# Substitutions in a nanobody against a TF-B3 domain-containing protein

The target is a TF-B3 domain-containing protein from Crotonoideae.

Target sequence: MKDIIPINDPKTVVLFSKLLKKTDLEHQLIVPSEVLKKYPILDQNGHVSKFIISFDKNGKRWEFPLATRNTGIYEKPSVPPASWHPFVAEYGLRAGDSVLFYTRRDDPANKIQVRGLRKTILFKGEESWVEV

Starting nanobody, numbered sequentially along the chain: QVQLVESGGGLVQPGGSLRLSCAASGFTFSKYFMTWVRQAPGKGPEWIATIQNFGDAYYDDSTKGRFTISRDNAKNTLYLQMTSLKPEDTALYYCAKNRPLLFTTDVDDLDYRGPGTQVTVSS

Predicted starting complex, target first:
């Protein structure tokens, strides 16, 4: 069982995390607009990126298109099923799991990390999450 | 057992300021996102703001720029600094503990909440 992600490290910035429901696994992954208002994902030209480029625990690069409506910067942003479901399948994600996107303040490339997480119960009943 | 105890509410004139506090115990405070929620009389609960373990925060649009969420992990305390208060801000304000690693604006997905502190904005 892998150790916890470094969320207790003050250099870790969580961009987005979501408890996955059946609909998130069967359809697109909705990204809350409040997240993107706080952490806009920009391309090299400073424009709103059409993609979330992320790296998993094995260093594999994932390219998640970020679908948005034609009004404003982010209206109902989501990752379409065609791009989201391969990640779900790769890590065997299921309802009750979570997905976490984060960066590290000490990473000059500001690479976005993506992780699947699964709930476990600690000895004293406190909820914990381990990497899948 | 988890305990969250809010304080700092009261009566304030429009345009005034208040600082709410939430003392937390019974869990490892620094491992959790924390959330402020409010509920006005006769209305459903409304998400206001969530703060990550080390201070990065998300805000509802209606209070953005007027309210600031913060935390002190050494004191196990969550704060809400409110400024430019309006009569519409009159509500019971309560803090809530998120589930580990979870960001949510859905109040029903929060793990625990305190009893709240009343804020009344009136002339």
């Amino acid at each position: 069982m892998k150790d916890i992600i470094p969320i207790n490290d003050p250099k870790t910035v969580v961009l987005f995390s979501k408890l996955l429901k059946k609909t998130d696994l069967e359809h697109q992954l909705i990204v809350p607009s409040e997240v993107l208002k706080k952490y806009p994902i920009l391309d090299q030209n400073g424009h709103v990126s059409k993609f979330i480029i992320s790296f998993d625990k094995n260093g594999k690069r994932w390219e998640f298109p970020l679908a948005t409506r034609n009004t404003g910067i982010y209206e109902k942003p989501s990752v379409p099923p065609a791009s989201w479901h391969p990640f779900v399948a790769e890590y065997g994600l299921r309802a009750g799991d979570s997905v976490l996107f984060y960066t590290r303040r000490d990473d000059p490339a500001n690479k976005i990390q993506v992780r699947g997480l699964r709930k476990t119960i600690l000895f004293k009943g406190e909820e914990s999450w381990v990497e899948v | 057992q988890v305990q969250l105890v809010e304080s700092g509410g009261g009566l304030v004139q429009p345009g005034g300021s208040l600082r709410l506090s939430c003392a937390a115990s019974g869990f490892t405070f620094s491992k959790y996102f924390m959330t402020w929620v409010r509920q006005a009389p006769g209305k459903g609960p409304e998400w206001i703001a969530t703060i990550q373990n080390f201070g990065d925060a998300y805000y509802d649009d209606s209070t953005k720029g007027r309210f600031t969420i913060s935390r002190d992990n050494a004191k196990n305390t969550l704060y809400l600094q409110m400024t430019s208060l309006k009569p519409e801000d009159t509500a019971l304000y309560y803090c809530a503990k998120n589930r580990p690693l979870l960001f949510t604006t859905d109040v029903d997905d929060l793990d625990y909440r305190g009893p709240g502190t009343q804020v009344t904005v009136s002339s």

All structures and binding outcomes described here come from computation, not measurement.

## Trial 1: Lys31Arg

Lys31, in the binder's CDR1 loop, only grazes target Asn8. What does arginine do in its place?

Predicted affinity increases, and this design becomes the reference, the best so far and the basis for further substitutions. Arg31 forms salt bridges with target Asp3 and Glu126 and hydrogen-bonds to the Glu127 backbone. Since the charge is unchanged, the gain probably comes from arginine's longer reach and broad hydrogen-bonding tip.

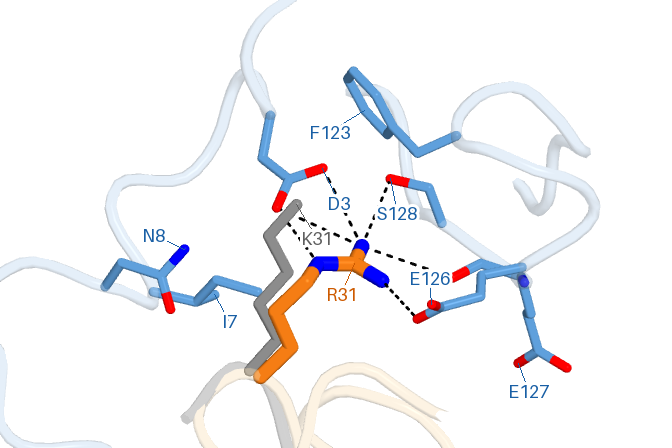
Lys31Arg, with the old side chain gray, the new one orange and target residues, including Asp3, Glu126 and Glu127, blue. Throughout, dashed lines are the polar contacts of just the one model drawn; only those that persist from model to model count as bonds in the text.

## Trial 2: Gln52Ile

In CDR2, Gln52 lies against target Val14 and hydrogen-bonds to its backbone. How does isoleucine compare?

The variant is far less likely to bind, by the model. No reliable bound arrangement emerges, so new contacts cannot be assigned. Isoleucine's side chain cannot hydrogen-bond, which suggests that the link to the target backbone is an anchor.

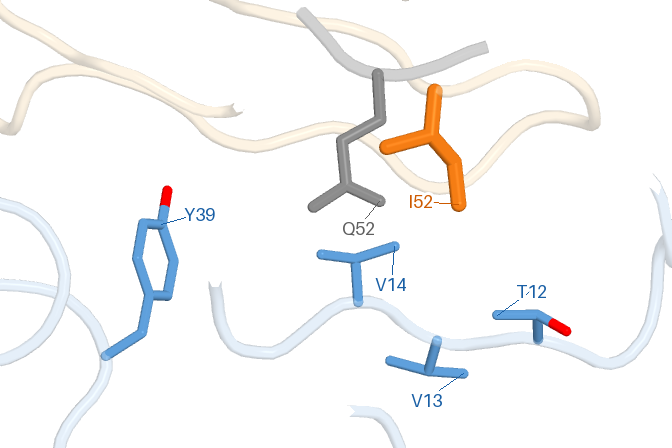
Gln52Ile beside target Val13, Val14 and Tyr39.

## Trial 3: Phe54Leu

The ring of CDR2's Phe54 rests on a target loop at Asn8, Asp9 and Pro10. What happens with leucine?

Predicted affinity decreases. Leu54 reaches only Pro10, so the broad, flat ring seems to cover this loop better. Phe54 stays.

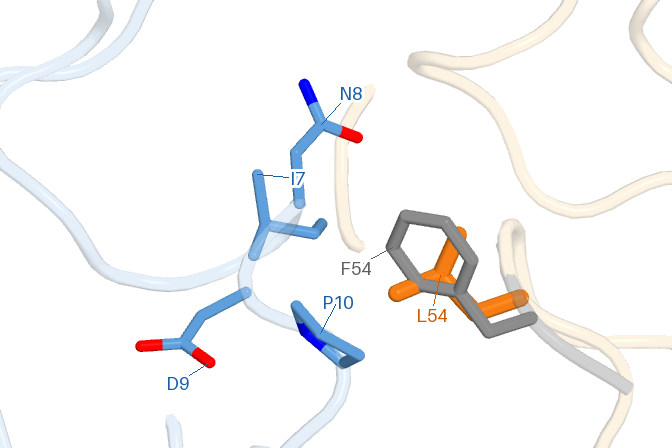
Phe54Leu with target Asn8, Asp9 and Pro10.

## Trial 4: Gln52Ala and Tyr58Gln

Binder Gln52 holds target Val14. Tyr58, also in CDR2, hydrogen-bonds to the target backbone at Val14 and Leu15 and leans on Val35, Lys38 and Tyr39. What follows when they become alanine and glutamine?

Modelled affinity decreases sharply, and the binder cannot be placed with confidence. A polar link and an aromatic surface disappear together, so this trial cannot separate their costs.

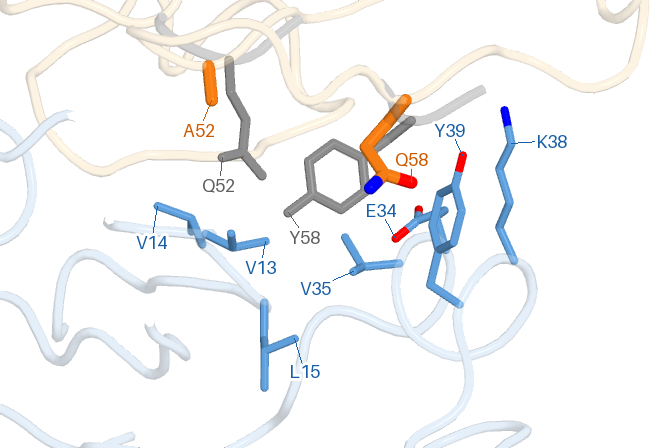
Gln52Ala and Tyr58Gln with target Val14, Leu15, Val35, Lys38 and Tyr39.

## Trial 5: Arg31Asn and Leu101Ile

Binder Arg31 engages target Asp3, Glu126 and Glu127. In CDR3, Leu101 touches target Ile5, Ile7 and Trp129, and its backbone hydrogen-bonds to Ser17. How do asparagine and isoleucine fare?

Predicted affinity is about the same, and the reference stands. Asn31 merely brushes target Asn8, while Ile101 keeps the Ser17 bond and meets target Ile7, Ser98, Leu117 and Trp129. The backbone of binder Tyr59 gains a hydrogen bond to target Tyr39. These contacts may offset the lost salt bridges, though neither substitution is isolated.

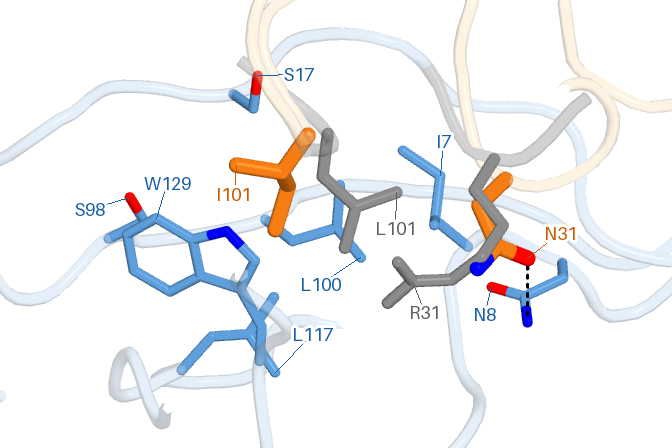
Arg31Asn and Leu101Ile with target Ile7, Asn8, Ser17, Leu117 and Trp129.

## Trial 6: Thr28Asn

Thr28 in CDR1 hydrogen-bonds to target Glu126 through both backbone and side chain. What changes with asparagine?

By the model, binding becomes less likely. Asn28 finds no lasting partner, and binder Arg31 loses its bond to the target's Glu127 backbone. Threonine, which is retained, may help position the surrounding loop.

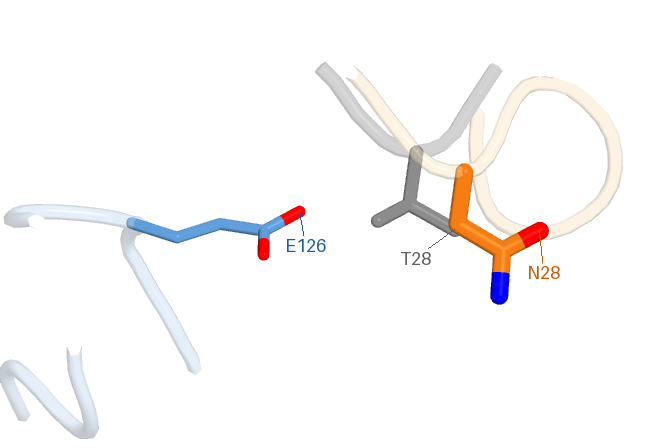
Thr28Asn beside target Glu126.

## Trial 7: Gln52Ala and Leu101Ser

Binder Gln52 contacts target Val14, and binder Leu101 sits among target Ile5, Ile7 and Trp129. What if they shrink to alanine and serine?

A large decrease in predicted affinity follows, with no dependable placement on the target. Losing the glutamine's hydrogen bond, the leucine's nonpolar bulk or both could explain it.

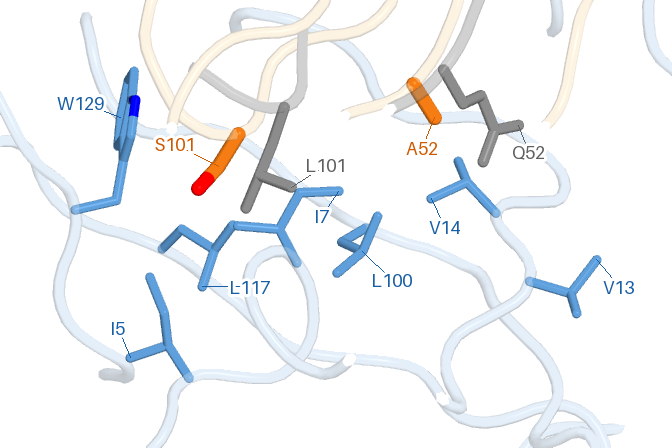
Gln52Ala and Leu101Ser with target Ile5, Ile7, Val14 and Trp129.

## Trial 8: Gln52Met

Methionine is unbranched and close to glutamine in size. How does it serve where binder Gln52 meets target Val14?

The model makes this variant much less likely to bind and gives it no trustworthy bound position. With the isoleucine result, this points to glutamine's amide as the important feature, more than size or flexibility.

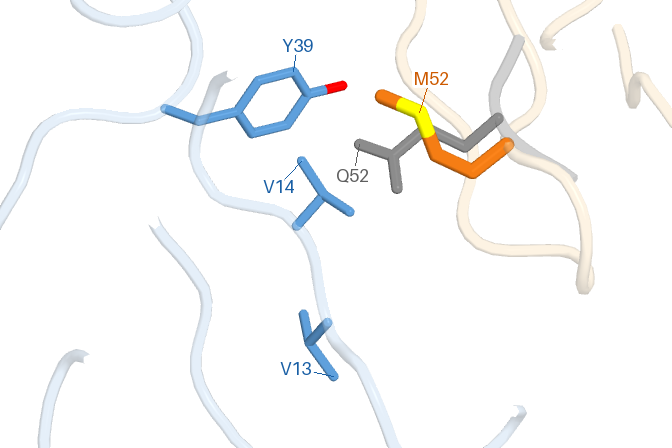
Gln52Met near target Val13, Val14 and Tyr39.

## Trial 9: Arg99His and Leu102Ile

In CDR3, Arg99 forms a salt bridge with target Glu127 and touches Leu19, but lies near the target's similarly charged Lys119. Binder Leu102 rests against target Lys18 and Leu19. What do histidine and isoleucine bring?

Predicted affinity increases, and both substitutions enter the reference. His99 lies against target Glu127 and hydrogen-bonds to it, Ile102 meets target Trp129, and binder Asp106 gains a salt bridge to target Lys21. Relief of charge repulsion and the new contacts may each contribute, so the credit belongs to the pair.

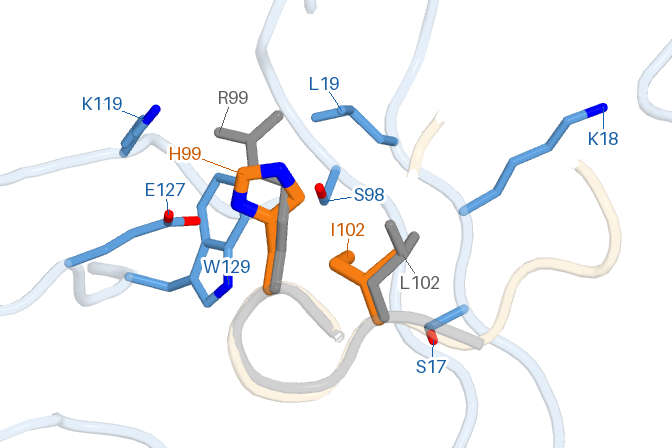
Arg99His and Leu102Ile with target Lys18, Leu19, Lys119, Glu127 and Trp129.

## Trial 10: Pro100Trp

CDR3's Pro100 touches target Glu127, and its backbone hydrogen-bonds to target Trp129. What is the effect of tryptophan?

The design is less likely to bind, by the model. Yet Trp100 spreads over target Asp3, Ile7, Glu127, Ser128 and Trp129 and adds a backbone hydrogen bond to Glu127. The contacts do not explain the decline; perhaps proline's rigidity helps shape the loop.

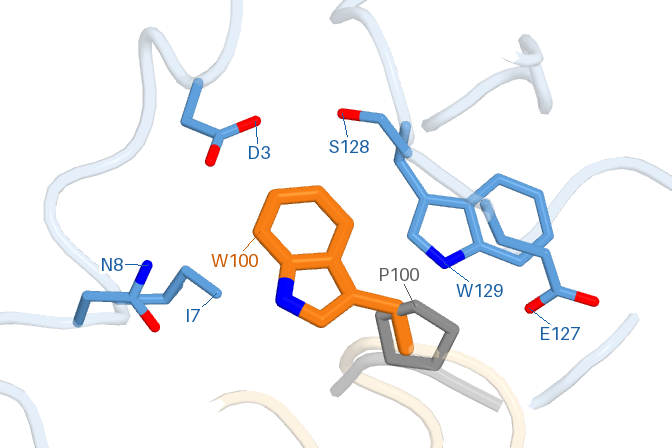
Pro100Trp with target Asp3, Ile7, Glu127, Ser128 and Trp129.

## Trial 11: Leu101Tyr and Ile102Tyr

In the reference, binder Leu101 touches target Ile7 and bonds through its backbone to Ser17, while binder Ile102 touches target Trp129. What if both become tyrosine?

Predicted affinity decreases greatly. Tyr101 contacts target Ile5, Ile7, Leu117 and Trp129, Tyr102 contacts target Lys18 and Leu19, and both backbones bond to Ser17. However, the binder shifts, gaining some contacts elsewhere but losing the hydrogen bonds from its Arg31 to target Glu127 and its Asp56 to target Tyr39. One or both rings may be too bulky for the earlier fit.

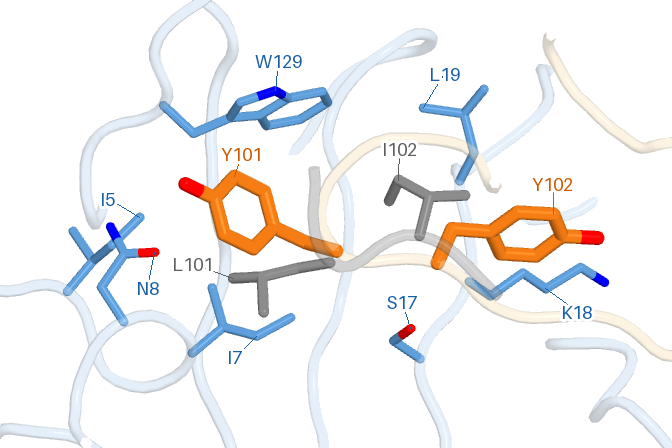
Leu101Tyr and Ile102Tyr with target Ile7, Ser17, Lys18, Leu19 and Trp129.

## Trial 12: Leu101Asn

Asparagine resembles leucine in size but is polar. How does it behave at binder position 101, against target Ile7 and Ser17?

Binding is far less likely, according to the model. Asn101 still touches Ile7, but the backbone bond to Ser17 goes, as does the salt bridge between binder Arg31 and target Glu126. An amide probably suits this nonpolar patch poorly and unsettles nearby contacts.

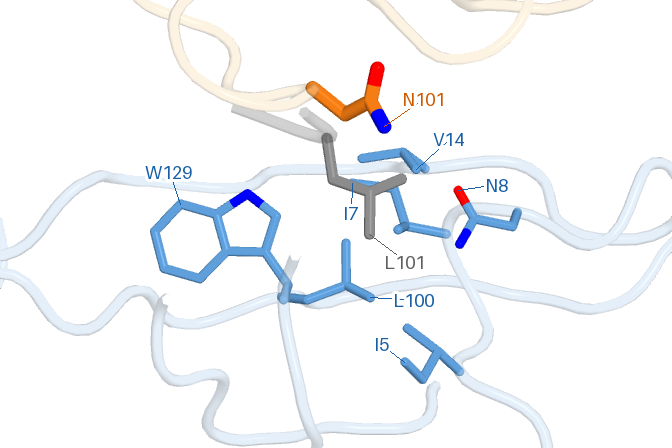
Leu101Asn among target Ile5, Ile7, Val14 and Trp129.

## Trial 13: Arg31Lys and His99Met

Binder Arg31 now interacts with target Asp3, Glu126, Glu127 and Ser128, and binder His99 bonds to Glu127. What results from lysine and methionine?

There is a steep decrease in predicted affinity. Lys31 only skims target Leu122 and Glu126, and Met99 scarcely reaches target Leu19. Binder Tyr32 also loses its bond to Glu126. The polar hold on this acidic strand appears to loosen, although each substitution's share is unknown.

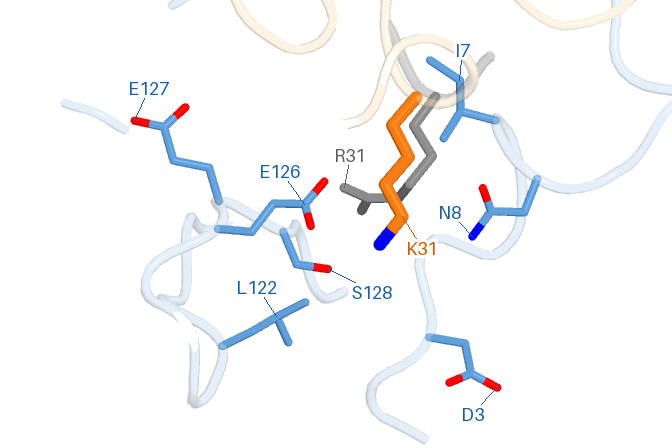
Arg31Lys with target Asp3, Leu122, Glu126, Glu127 and Ser128.

## Trial 14: Phe54Trp and Pro100Lys

Binder Phe54 covers target Asn8 through Pro10, and binder Pro100 contacts target Glu127 and Trp129. How do tryptophan and lysine compare?

Computed affinity decreases. Trp54 keeps the loop contacts and bonds to the target's Asn8 backbone, while Lys100 adds a salt bridge to target Asp3. Meanwhile, binder Arg31 loses its links to target Glu126 and Glu127. Such losses, or the removal of proline's rigidity, may outweigh the gains; neither substitution is kept.

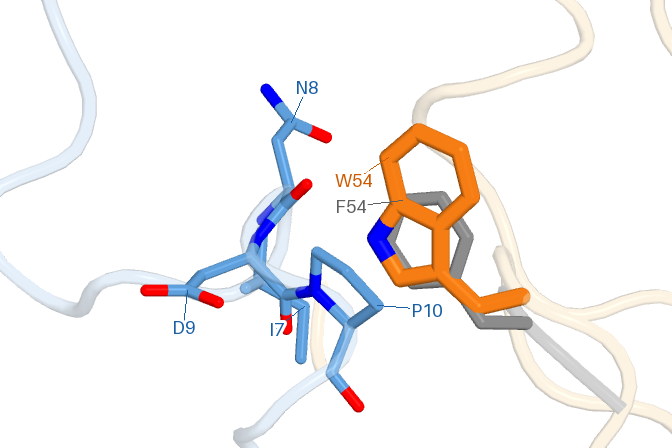
Phe54Trp beside target Asn8, Asp9 and Pro10.

## Trial 15: Gln52Ile

Binder Gln52 still touches and hydrogen-bonds to target Val14. What does isoleucine do now that the reference carries His99 and Ile102?

Predicted affinity again decreases sharply, and the binder's position is uncertain. The altered CDR3 apparently cannot make up for the missing amide.

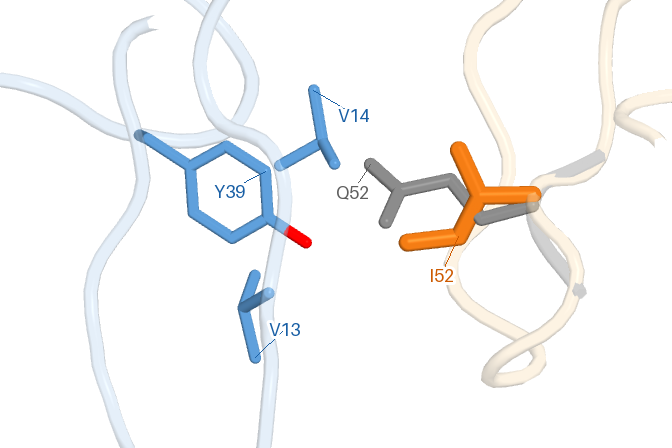
Gln52Ile, laid onto the earlier design's pose, with target Val13, Val14 and Tyr39.

## Trial 16: His99Lys

Binder His99 rests on target Glu127 and hydrogen-bonds to it. What happens when lysine takes its place beside this acidic residue?

The model finds binding less likely. Lys99 makes no persistent contact, and the binder shifts, breaking bonds from its Arg31 and Tyr32 to target Glu127 and Glu126, respectively. Histidine's compact ring may fit better than a flexible positive chain, which target Lys119 could repel.

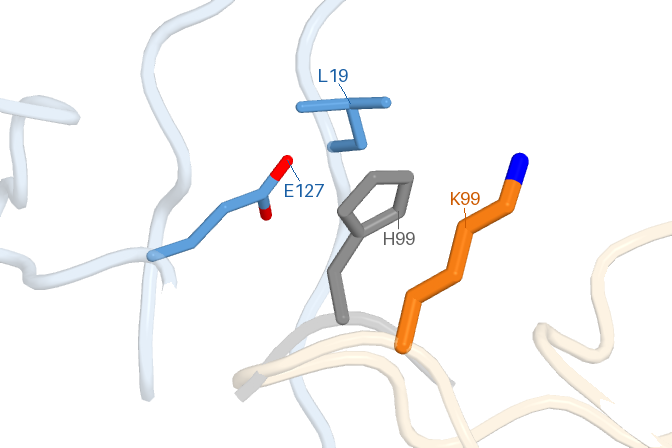
His99Lys with target Leu19 and Glu127.

## Trial 17: Tyr58Leu

Binder Tyr58 bonds to the target backbone at Val14 and Leu15 and lies against Val35, Lys38 and Tyr39. What does leucine do here?

Predicted affinity increases, and Leu58 joins the reference. It settles against Glu34, Val35 and Lys38 on a target helix, while binder Asn53 gains a hydrogen bond to target Asn8. Tyrosine's hydrogen bonds seem dispensable, perhaps because a compact nonpolar side chain fits the helix better.

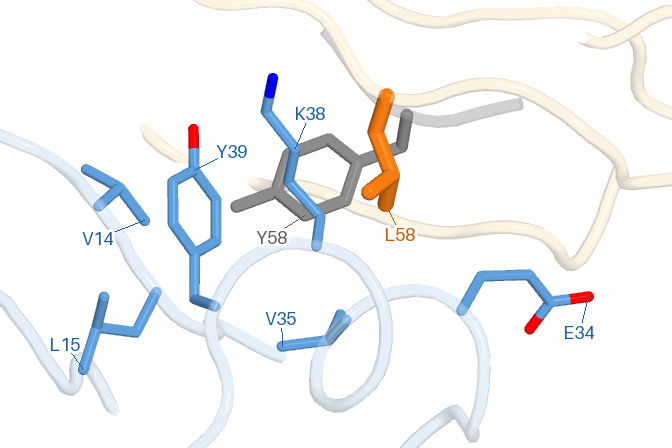
Tyr58Leu with target Val14, Leu15, Glu34, Val35 and Lys38.

## Trial 18: Leu58Gln

Binder Leu58 sits against target Glu34, Val35 and Lys38. How does glutamine fare there?

This variant is much less likely to bind, by the model, so leucine stays. Gln58 makes only glancing contact with target Val14, Lys38 and Tyr39, and binder Asn53 loses its bond to target Asn8. Valine and the carbon stems of the helix's charged residues probably favor a nonpolar partner.

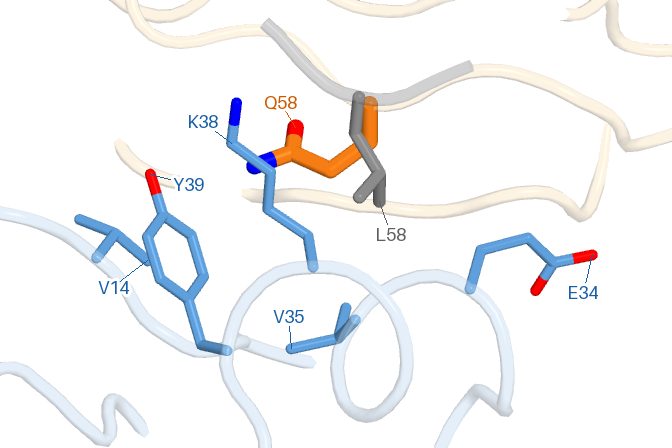
Leu58Gln with target Glu34, Val35, Lys38 and Tyr39.

## The final design and what the target wants

The best design comes from trial 17 and carries Lys31Arg, Tyr58Leu, Arg99His and Leu102Ile. By the model, it is far more likely to bind than the starting nanobody, with moderate confidence in its interface.

Final sequence: QVQLVESGGGLVQPGGSLRLSCAASGFTFSRYFMTWVRQAPGKGPEWIATIQNFGDALYDDSTKGRFTISRDNAKNTLYLQMTSLKPEDTALYYCAKNHPLIFTTDVDDLDYRGPGTQVTVSS

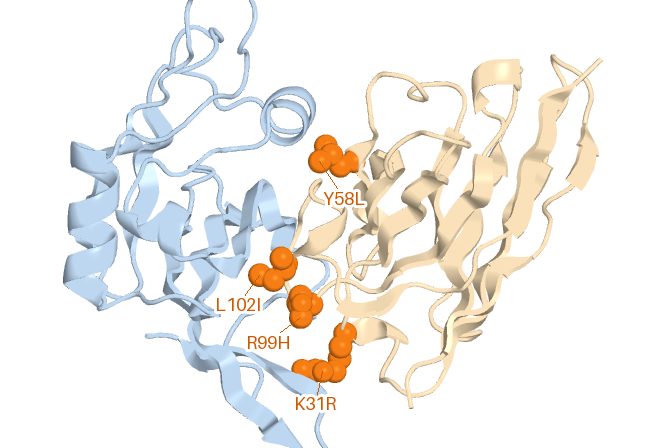
The whole final complex, with the target pale blue, the binder pale orange and side chains that differ from the start as orange spheres.

The predictions favor polar partners for the target's acidic Glu126 and Glu127: binder Thr28, Arg31 and His99, accompanied by Tyr32. Positive charge alone seems insufficient, since lysine does worse at both 31 and 99. Asn31 is tolerated when paired with Ile101.

In CDR2, they favor glutamine at 52 for the target's Val14 backbone, phenylalanine at 54 over the loop from Asn8 to Pro10, and leucine at 58 against the helix. In CDR3, they favor proline at 100 and medium-sized aliphatic side chains at 101 and 102, facing target Ile7 and Trp129, with the backbone bond from 101 to target Ser17 intact.

They argue against replacing Gln52 with a nonpolar residue, putting polar amides at 58 or 101, and crowding positions 100 to 102 with large rings. Added contacts do not reliably raise predicted affinity, so each substitution is best judged by what it does to the whole interface.